# Exploring a nanobody interface with a PqqD family protein

The target was a PqqD family protein from Actinomyces.

Target sequence: MSYRLPERLAWVDDAPGGEDANVYLAHVPDGQPLVLSGSARSIWLVAQESQDAQEVAAVLADAVGLPASRIAPEVSAFLDELVTDGLLEEVP

Starting nanobody, numbered sequentially along the chain: QLQLVESGGGLVQAGGSMRLSCAASRNVADLALGWHRQAPGKQRELVAKISSSGTEYADSVKGRFTISRDNTKNTVYLQMNSLKVEDTAVYYCAAINEKYGITYWGQGTQVTVSS

Computed backbone of the complex, before any changes:
């Protein structure tokens, strides 16, 4: 399962490619605003380039110098939350 | 998606009181909850926040405003007393997952304080 952005999700990244930035999101036309920062932003961005939750965890763990097994349960749980909130879609 | 619905805003005379409510569509016990406001031509500013570490208030509202929450109703409140014309703004409810960095915003409710 890979991840893609929902078609009706609008977003702007405050500083693309930078750290300490926010992504501002809303589902159009009636969705309430959300802001992703910190870990949430990183997970959301990495997921868009990943084949599954295991790859997301591996990429993020490597970036911070931790074993992927250390963060994988939390990363997987948060990805499920992003899917539930309609900020990502799982694609077979 | 977590939905936040503000209510209780409106027109009030200076010196008066008003209570804002914000109901969440699902359990928010693990989230910080807060109120921000934005007056015309100004940046949105924190008014009050309630989290596991306690409450905090903007200096301009200390002693006049009280934030509280009822986790059984997934609702946060802002009791506003001794209102001033300067409190006129759109008030926004926020729910914050501080662990990962998500802020959910409501659509806002207008508070207008007349002299």
């Amino acid at each position: 399962m890979s991840y893609r952005l929902p078609e009706r999700l609008a977003w702007v990244d405050d500083a693309p490619g930078g750290e300490d930035a926010n992504v501002y999101l809303a589902h159009v036309p009636d969705g309430q605003p959300l802001v992703l920062s910190g870990s949430a932003r990183s997970i959301w961005l990495v997921a868009q380039e990943s084949q599954d939750a295991q790859e997301v965890a591996a990429v993020l763990a490597d970036a911070v110098g931790l074993p992927a097994s250390r963060i994988a349960p939390e990363v997987s749980a948060f990805l499920d939350e992003l899917v539930t909130d309609g900020l990502l879609e799982e694609v077979p | 998606q977590l939905q936040l619905v503000e209510s209780g805003g409106g027109l009030v005379q200076a010196g008066g009181s008003m209570r804002l409510s914000c109901a969440a569509s699902r359990n928010v016990a693990d989230l910080a909850l807060g109120w921000h406001r934005q007056a015309p031509g100004k940046q949105r500013e924190l008014v009050a926040k309630i989290s596991s570490s306690g409450t905090e208030y903007a200096d301009s509202v200390k002693g006049r405003f009280t934030i509280s929450r009822d986790n059984t109703k997934n609702t946060v409140y802002l009791q506003m007393n001794s209102l001033k014309v300067e409190d006129t703004a759109v008030y926004y409810c926020a729910a914050i997952n501080e662990k990962y960095g998500i802020t959910y915003w409501g659509q806002g409710t207008q508070v207008t304080v007349s002299s």

Every structure here was predicted, and every statement about binding was inferred from those predictions, not measured.

## Mutant 1: T103W

Substituting T103W in the nanobody's CDR3 loop made the modelled interaction much weaker. T103 had formed a backbone-to-backbone hydrogen bond with target V35, and the mutant could not be placed reliably on the target. Tryptophan can make the same bond, so that contact did not explain the drop. The starting design remained the parent.

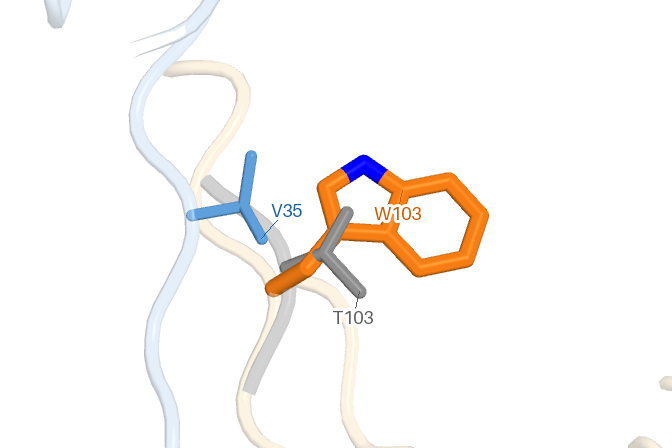
T103W beside target V35, with the old side chain in gray, the new one in orange and the target in blue. In every panel, a dashed line is a polar contact in that particular model; only those that persist from model to model count as bonds in the text.

## Mutant 2: Y100F and T103W

Together, Y100F and T103W were predicted to be strongly deleterious. Both positions kept their backbone hydrogen bonds, and F100 added target I43 and E74 to the tyrosine's contacts with A40 and F78. Meanwhile, binder Q1 lost target Q32 and L34 and settled against H27. These mixed changes offered no clear explanation, and the pair was dropped.

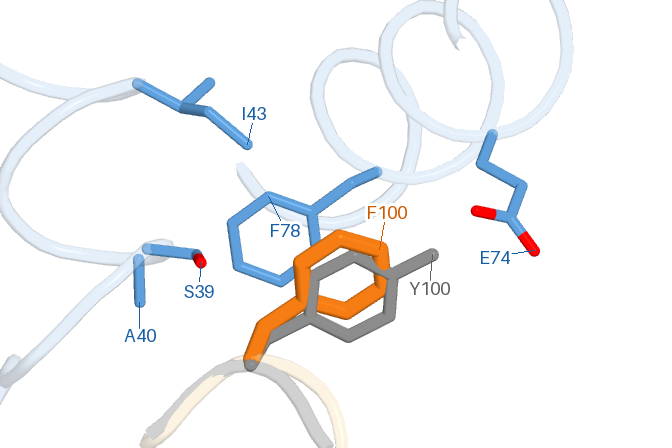
Y100F among target S39, A40, I43, E74 and F78.

## Mutant 3: Y100V

With Y100V, the modelled interaction got far weaker. Valine preserved the backbone bonds to target S39 and A40 and still touched A40 and F78, but neighbouring binder K99 lost its salt bridge to target E74. A short, branched side chain may have supported this stretch of loop less well than an aromatic ring.

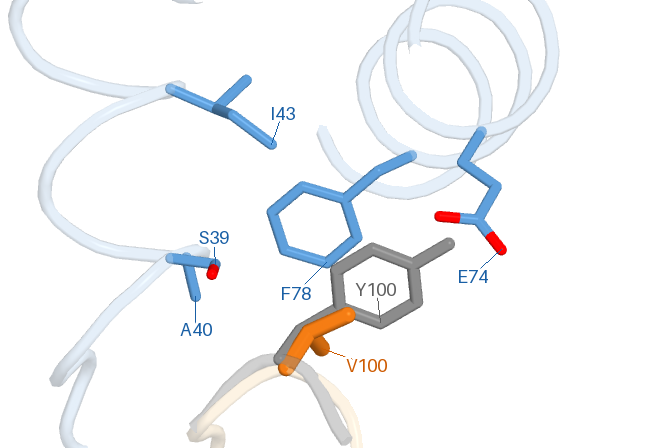
Y100V with target A40, I43, E74 and F78.

## Mutant 4: G101N

G101N was predicted to be highly deleterious. The glycine's backbone had made hydrogen bonds to target S37, whereas the mutant had no dependable placement. Glycine fits tight spaces and adopts backbone angles that other residues resist, and either property could have mattered here.

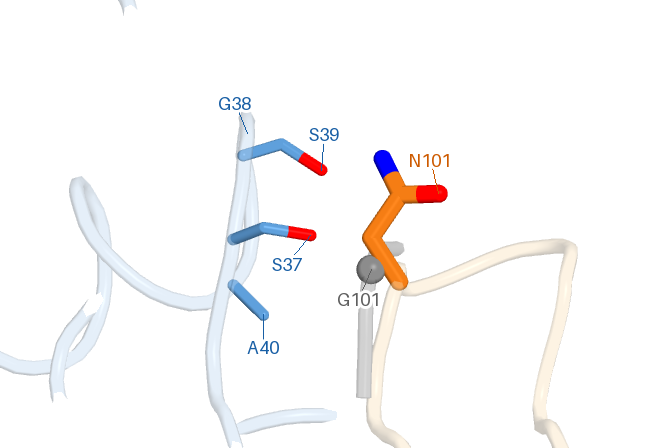
G101N next to target S37, G38, S39 and A40.

## Mutant 5: T103D

The modelled interaction weakened with T103D. Aspartate retained the backbone bond to target V35, leaving no lost contact to blame. One possible cost was bringing a charge, which prefers to stay hydrated, close to the paired backbones.

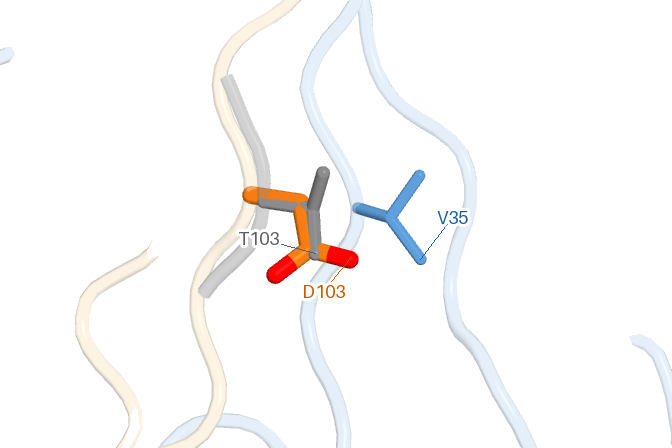
T103D alongside target V35.

## Mutant 6: K99R and I102L

Combining K99R and I102L strengthened the modelled interaction. Arginine maintained the lysine's salt bridge with target E74, while leucine reached target L34 as well as the L36 and F78 that isoleucine had touched. Leucine branches farther from the backbone and perhaps fitted this hydrophobic patch better, though neither substitution was tested alone. The double mutant became the parent.

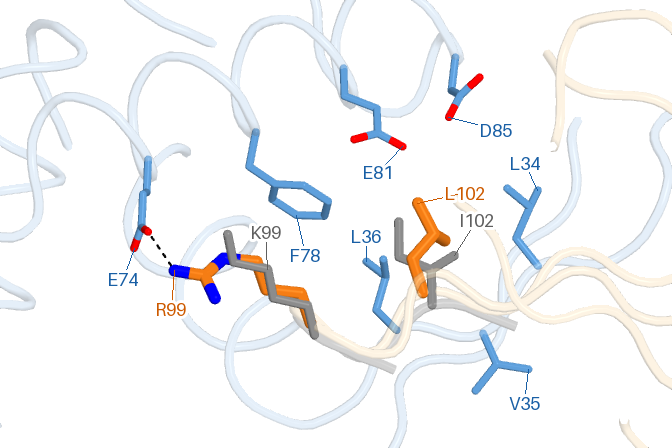
K99R and I102L with target L34, L36, E74 and F78.

## Mutant 7: G101A

In the new parent, G101A made the modelled interaction much weaker. Where glycine had bonded to target S37, alanine left the nanobody without a reliable position. Even a methyl group was apparently too much, suggesting that this close backbone approach depended on glycine.

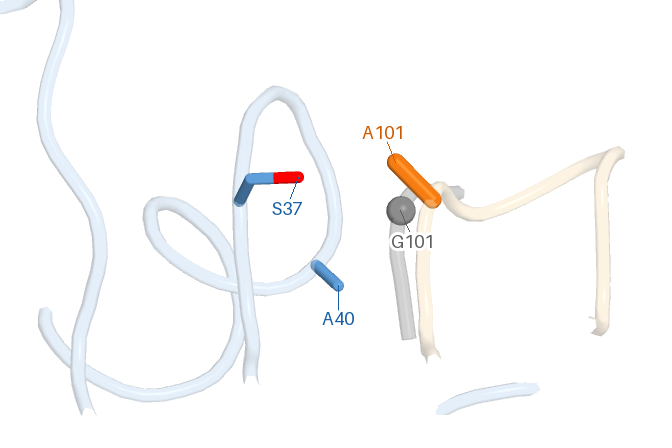
G101A near target S37 and A40.

## Mutant 8: Y100F

On its own, Y100F was predicted to be beneficial. Removing the hydroxyl sacrificed a hydrogen bond to the backbone of target E74, but the ring now lay against S39 and E74 as well as A40, I43 and F78. Elsewhere, binder Q1 gained packing with target H27, binder L2 a backbone hydrogen bond to target D85, and binder R26 a salt bridge to target E81.

The largely hydrophobic site seemed to prefer a fully nonpolar ring. F100 joined R99 and L102 in the parent.

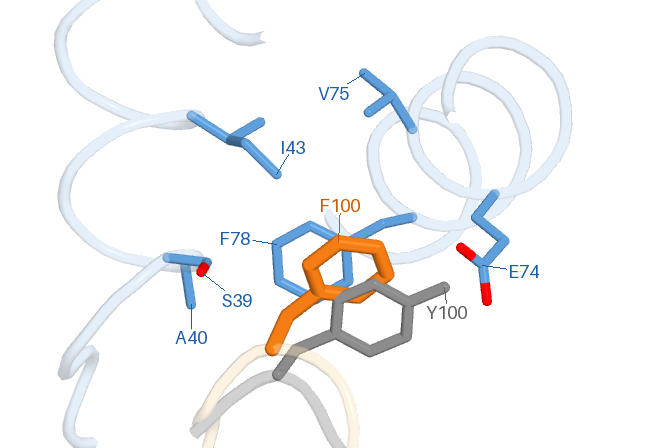
Y100F surrounded by target S39, A40, I43, E74, V75 and F78.

## Mutant 9: R99I and F100H

The pairing of R99I and F100H was predicted to be strongly deleterious. Isoleucine gave up the salt bridge to target E74 and only grazed S39. Histidine kept most of the ring contacts and added hydrogen bonds to target S39. The lost charge, a more polar ring beside target I43 and F78, or both could have outweighed those bonds.

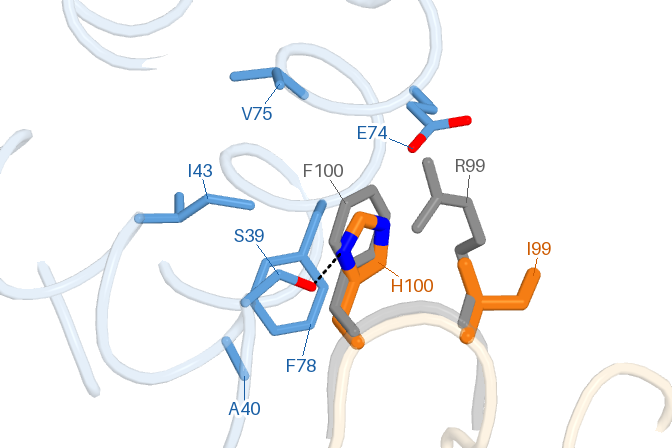
R99I and F100H with target S39, I43, E74 and F78.

## Mutant 10: Y104N

Y104N left the modelled interaction weaker. Tyrosine had rested against target L34 and D85 while hydrogen bonding to E81 and D85. Asparagine kept only the L34 contact, probably because it was too short to reach the acidic pair. Binder L2 also lost its bond to target D85.

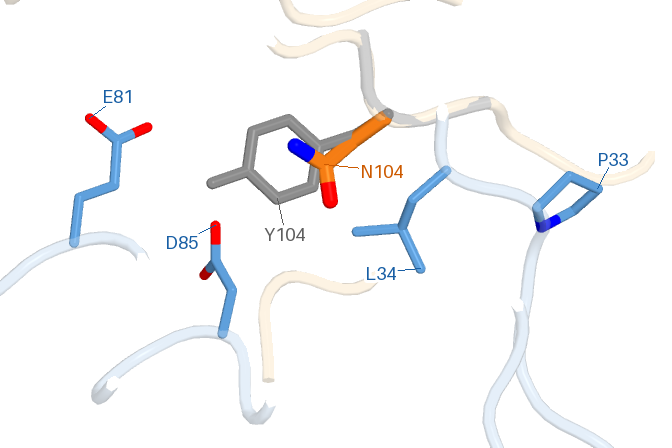
Y104N beside target P33, L34, E81 and D85.

## Mutant 11: F100R

After F100R, the modelled interaction was far weaker. Arginine formed a salt bridge with target E74 but no longer packed against S39, A40 or I43. The links from binder L2 and R26 to target D85 and E81, respectively, also disappeared. A new charge pair seemed a poor trade for a ring that filled the site.

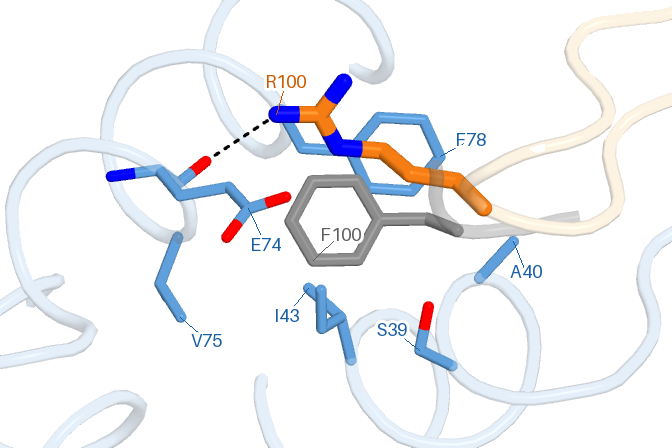
F100R among target S39, A40, I43, E74 and F78.

## Mutant 12: L102E

L102E was predicted to be severely deleterious. Glutamate still touched target L34, L36 and F78, but lost L87 and brought its negative charge close to target E81 and D85. Repulsion and partial burial of that charge were likely costs. Binder N97 also lost its contacts with target F78 and E81, and binder L2 its bond to target D85.

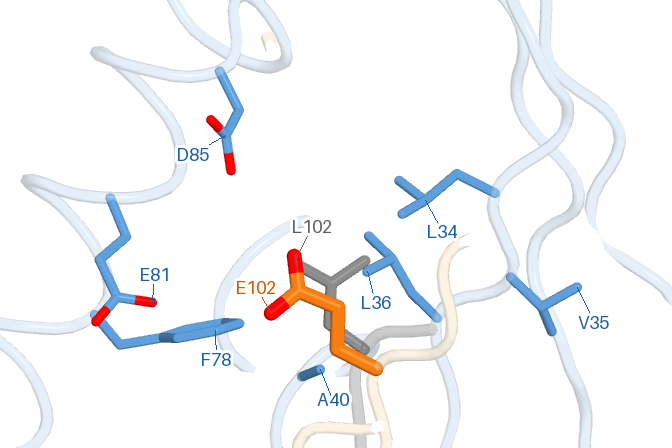
L102E with target L34, L36, F78, E81 and D85.

## Mutant 13: L102I and T103V

Introducing L102I with T103V greatly weakened the modelled interaction. The parent's hydrophobic contacts at 102 and backbone bond at 103 gave way to a complex too uncertain to interpret. Isoleucine had been accommodated in the starting design and valine was never tested alone, so the cause stayed unresolved.

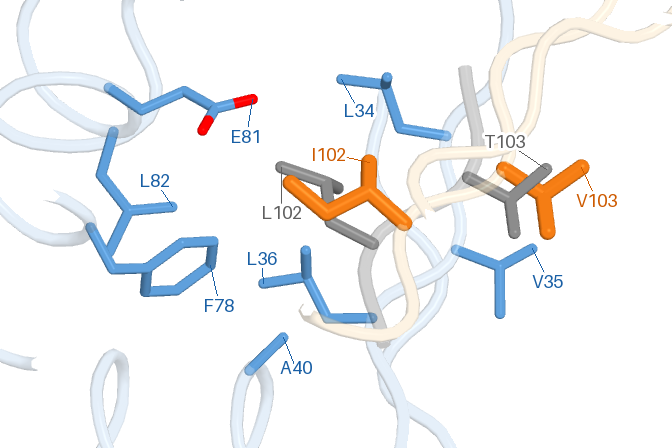
L102I and T103V near target L34, V35, L36 and F78.

## Mutant 14: G101A and L102Y

G101A plus L102Y was predicted to be highly deleterious. No trustworthy arrangement emerged to replace glycine's bonds to target S37 and leucine's hydrophobic packing. G101A alone had done similar damage in an earlier parent, so this mutant said little about tyrosine at 102.

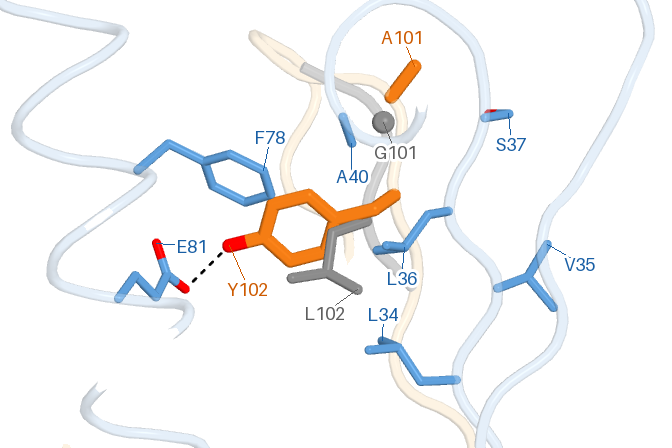
G101A and L102Y beside target L34, L36, S37 and F78.

## Mutant 15: R99Y and Y104V

With R99Y and Y104V, the modelled interaction became much weaker. Y99 touched target E74 but could not form a salt bridge, while V104 kept target L34 and lost the hydrogen bonds to E81 and D85. Binder Q1 gained a backbone bond to target T84. Both substitutions removed polar links to acidic residues, and their effects could not be separated.

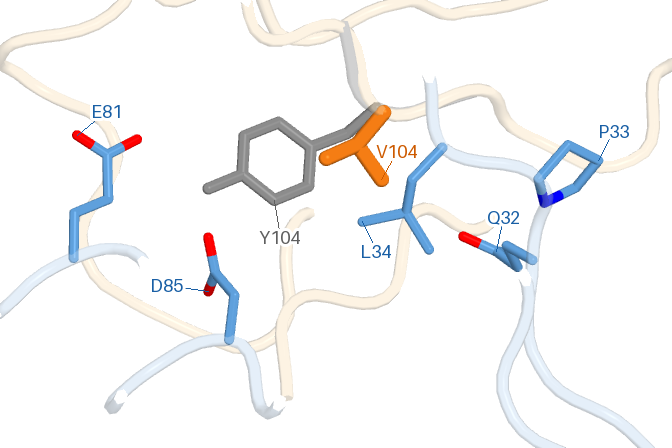
Y104V with target Q32, P33, L34, E81 and D85.

## Mutant 16: T103W

Tried in the parent carrying R99, F100 and L102, T103W was predicted to be beneficial and was carried forward. The contacts did not show why: the backbone bond to target V35 persisted, and binder L102 actually lost contact with target L34.

This sequence differed from mutant 2 only by K99R and I102L, which suggested that tryptophan's value depended on the surrounding loop.

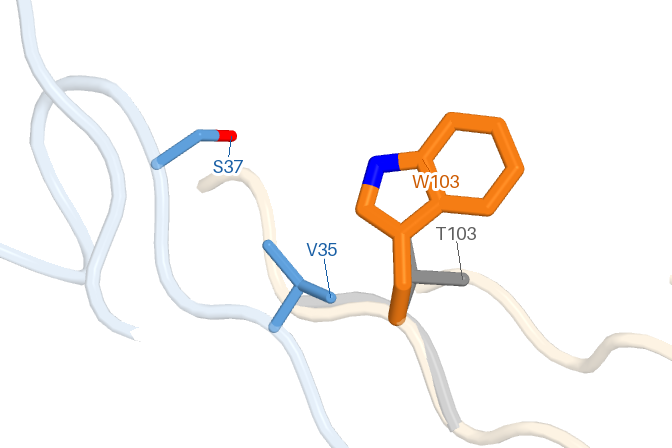
T103W alongside target V35 and S37.

## Mutant 17: N97Y and R99K

N97Y combined with R99K made the modelled interaction far weaker. Y97 lay against target F78 and E81 but lacked asparagine's hydrogen bond to E81, while K99 kept the salt bridge to target E74. Among other shifts, binder Y104 lost its own bond to target E81, and binder L102 lost target L87. Disrupted bonding around E81 was a plausible cause, although the lysine could also have contributed. The parent was retained.

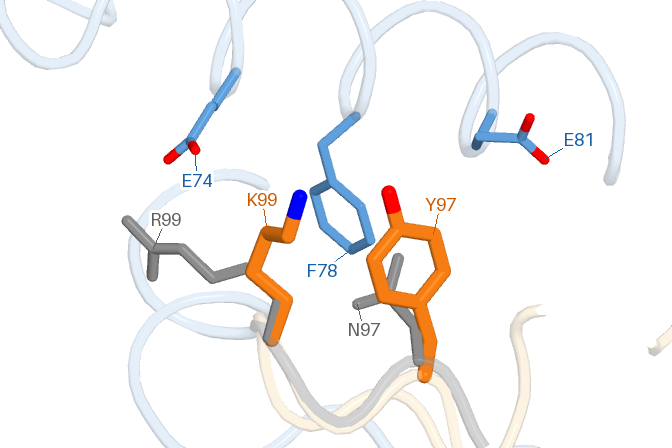
N97Y and R99K with target E74, F78 and E81.

## The final design

The best design was mutant 16, carrying K99R, Y100F, I102L and T103W. Its modelled interaction was much stronger than the starting nanobody's, and its interface was predicted with confidence.

Final sequence: QLQLVESGGGLVQAGGSMRLSCAASRNVADLALGWHRQAPGKQRELVAKISSSGTEYADSVKGRFTISRDNTKNTVYLQMNSLKVEDTAVYYCAAINERFGLWYWGQGTQVTVSS

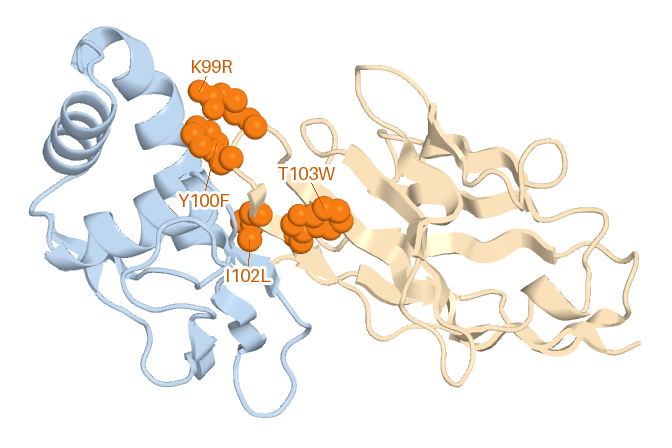
The final complex, with the target in pale blue, the nanobody in pale orange and the side chains that differ from the start as orange spheres.

## What this target wants from a binder

The predictions favored a binder that paired its backbone with the target's: positions 100, 101, 103 and 105 bonded to target S39 and A40, S37, V35 and P33, respectively. Along this stretch they preferred a nonpolar phenylalanine at 100, glycine at 101, and leucine at 102 against target L36, F78 and L87. Tryptophan at 103 helped only with R99, F100 and L102 in place.

Around that core, the predictions favored partners for the target's acidic residues. Binder R99 paired with target E74, binder N97 bonded to target E81, and binder Y104 and R26 each engaged target E81 and D85. R99 and L102 arrived together, so their individual contributions remained uncertain.

The predictions argued against replacing glycine at 101, putting valine or arginine at 100, adding negative charge at 102 or 103, and shortening the tyrosine at 104. They also showed that a substitution rejected in one parent could be worth another look once its neighbours had changed.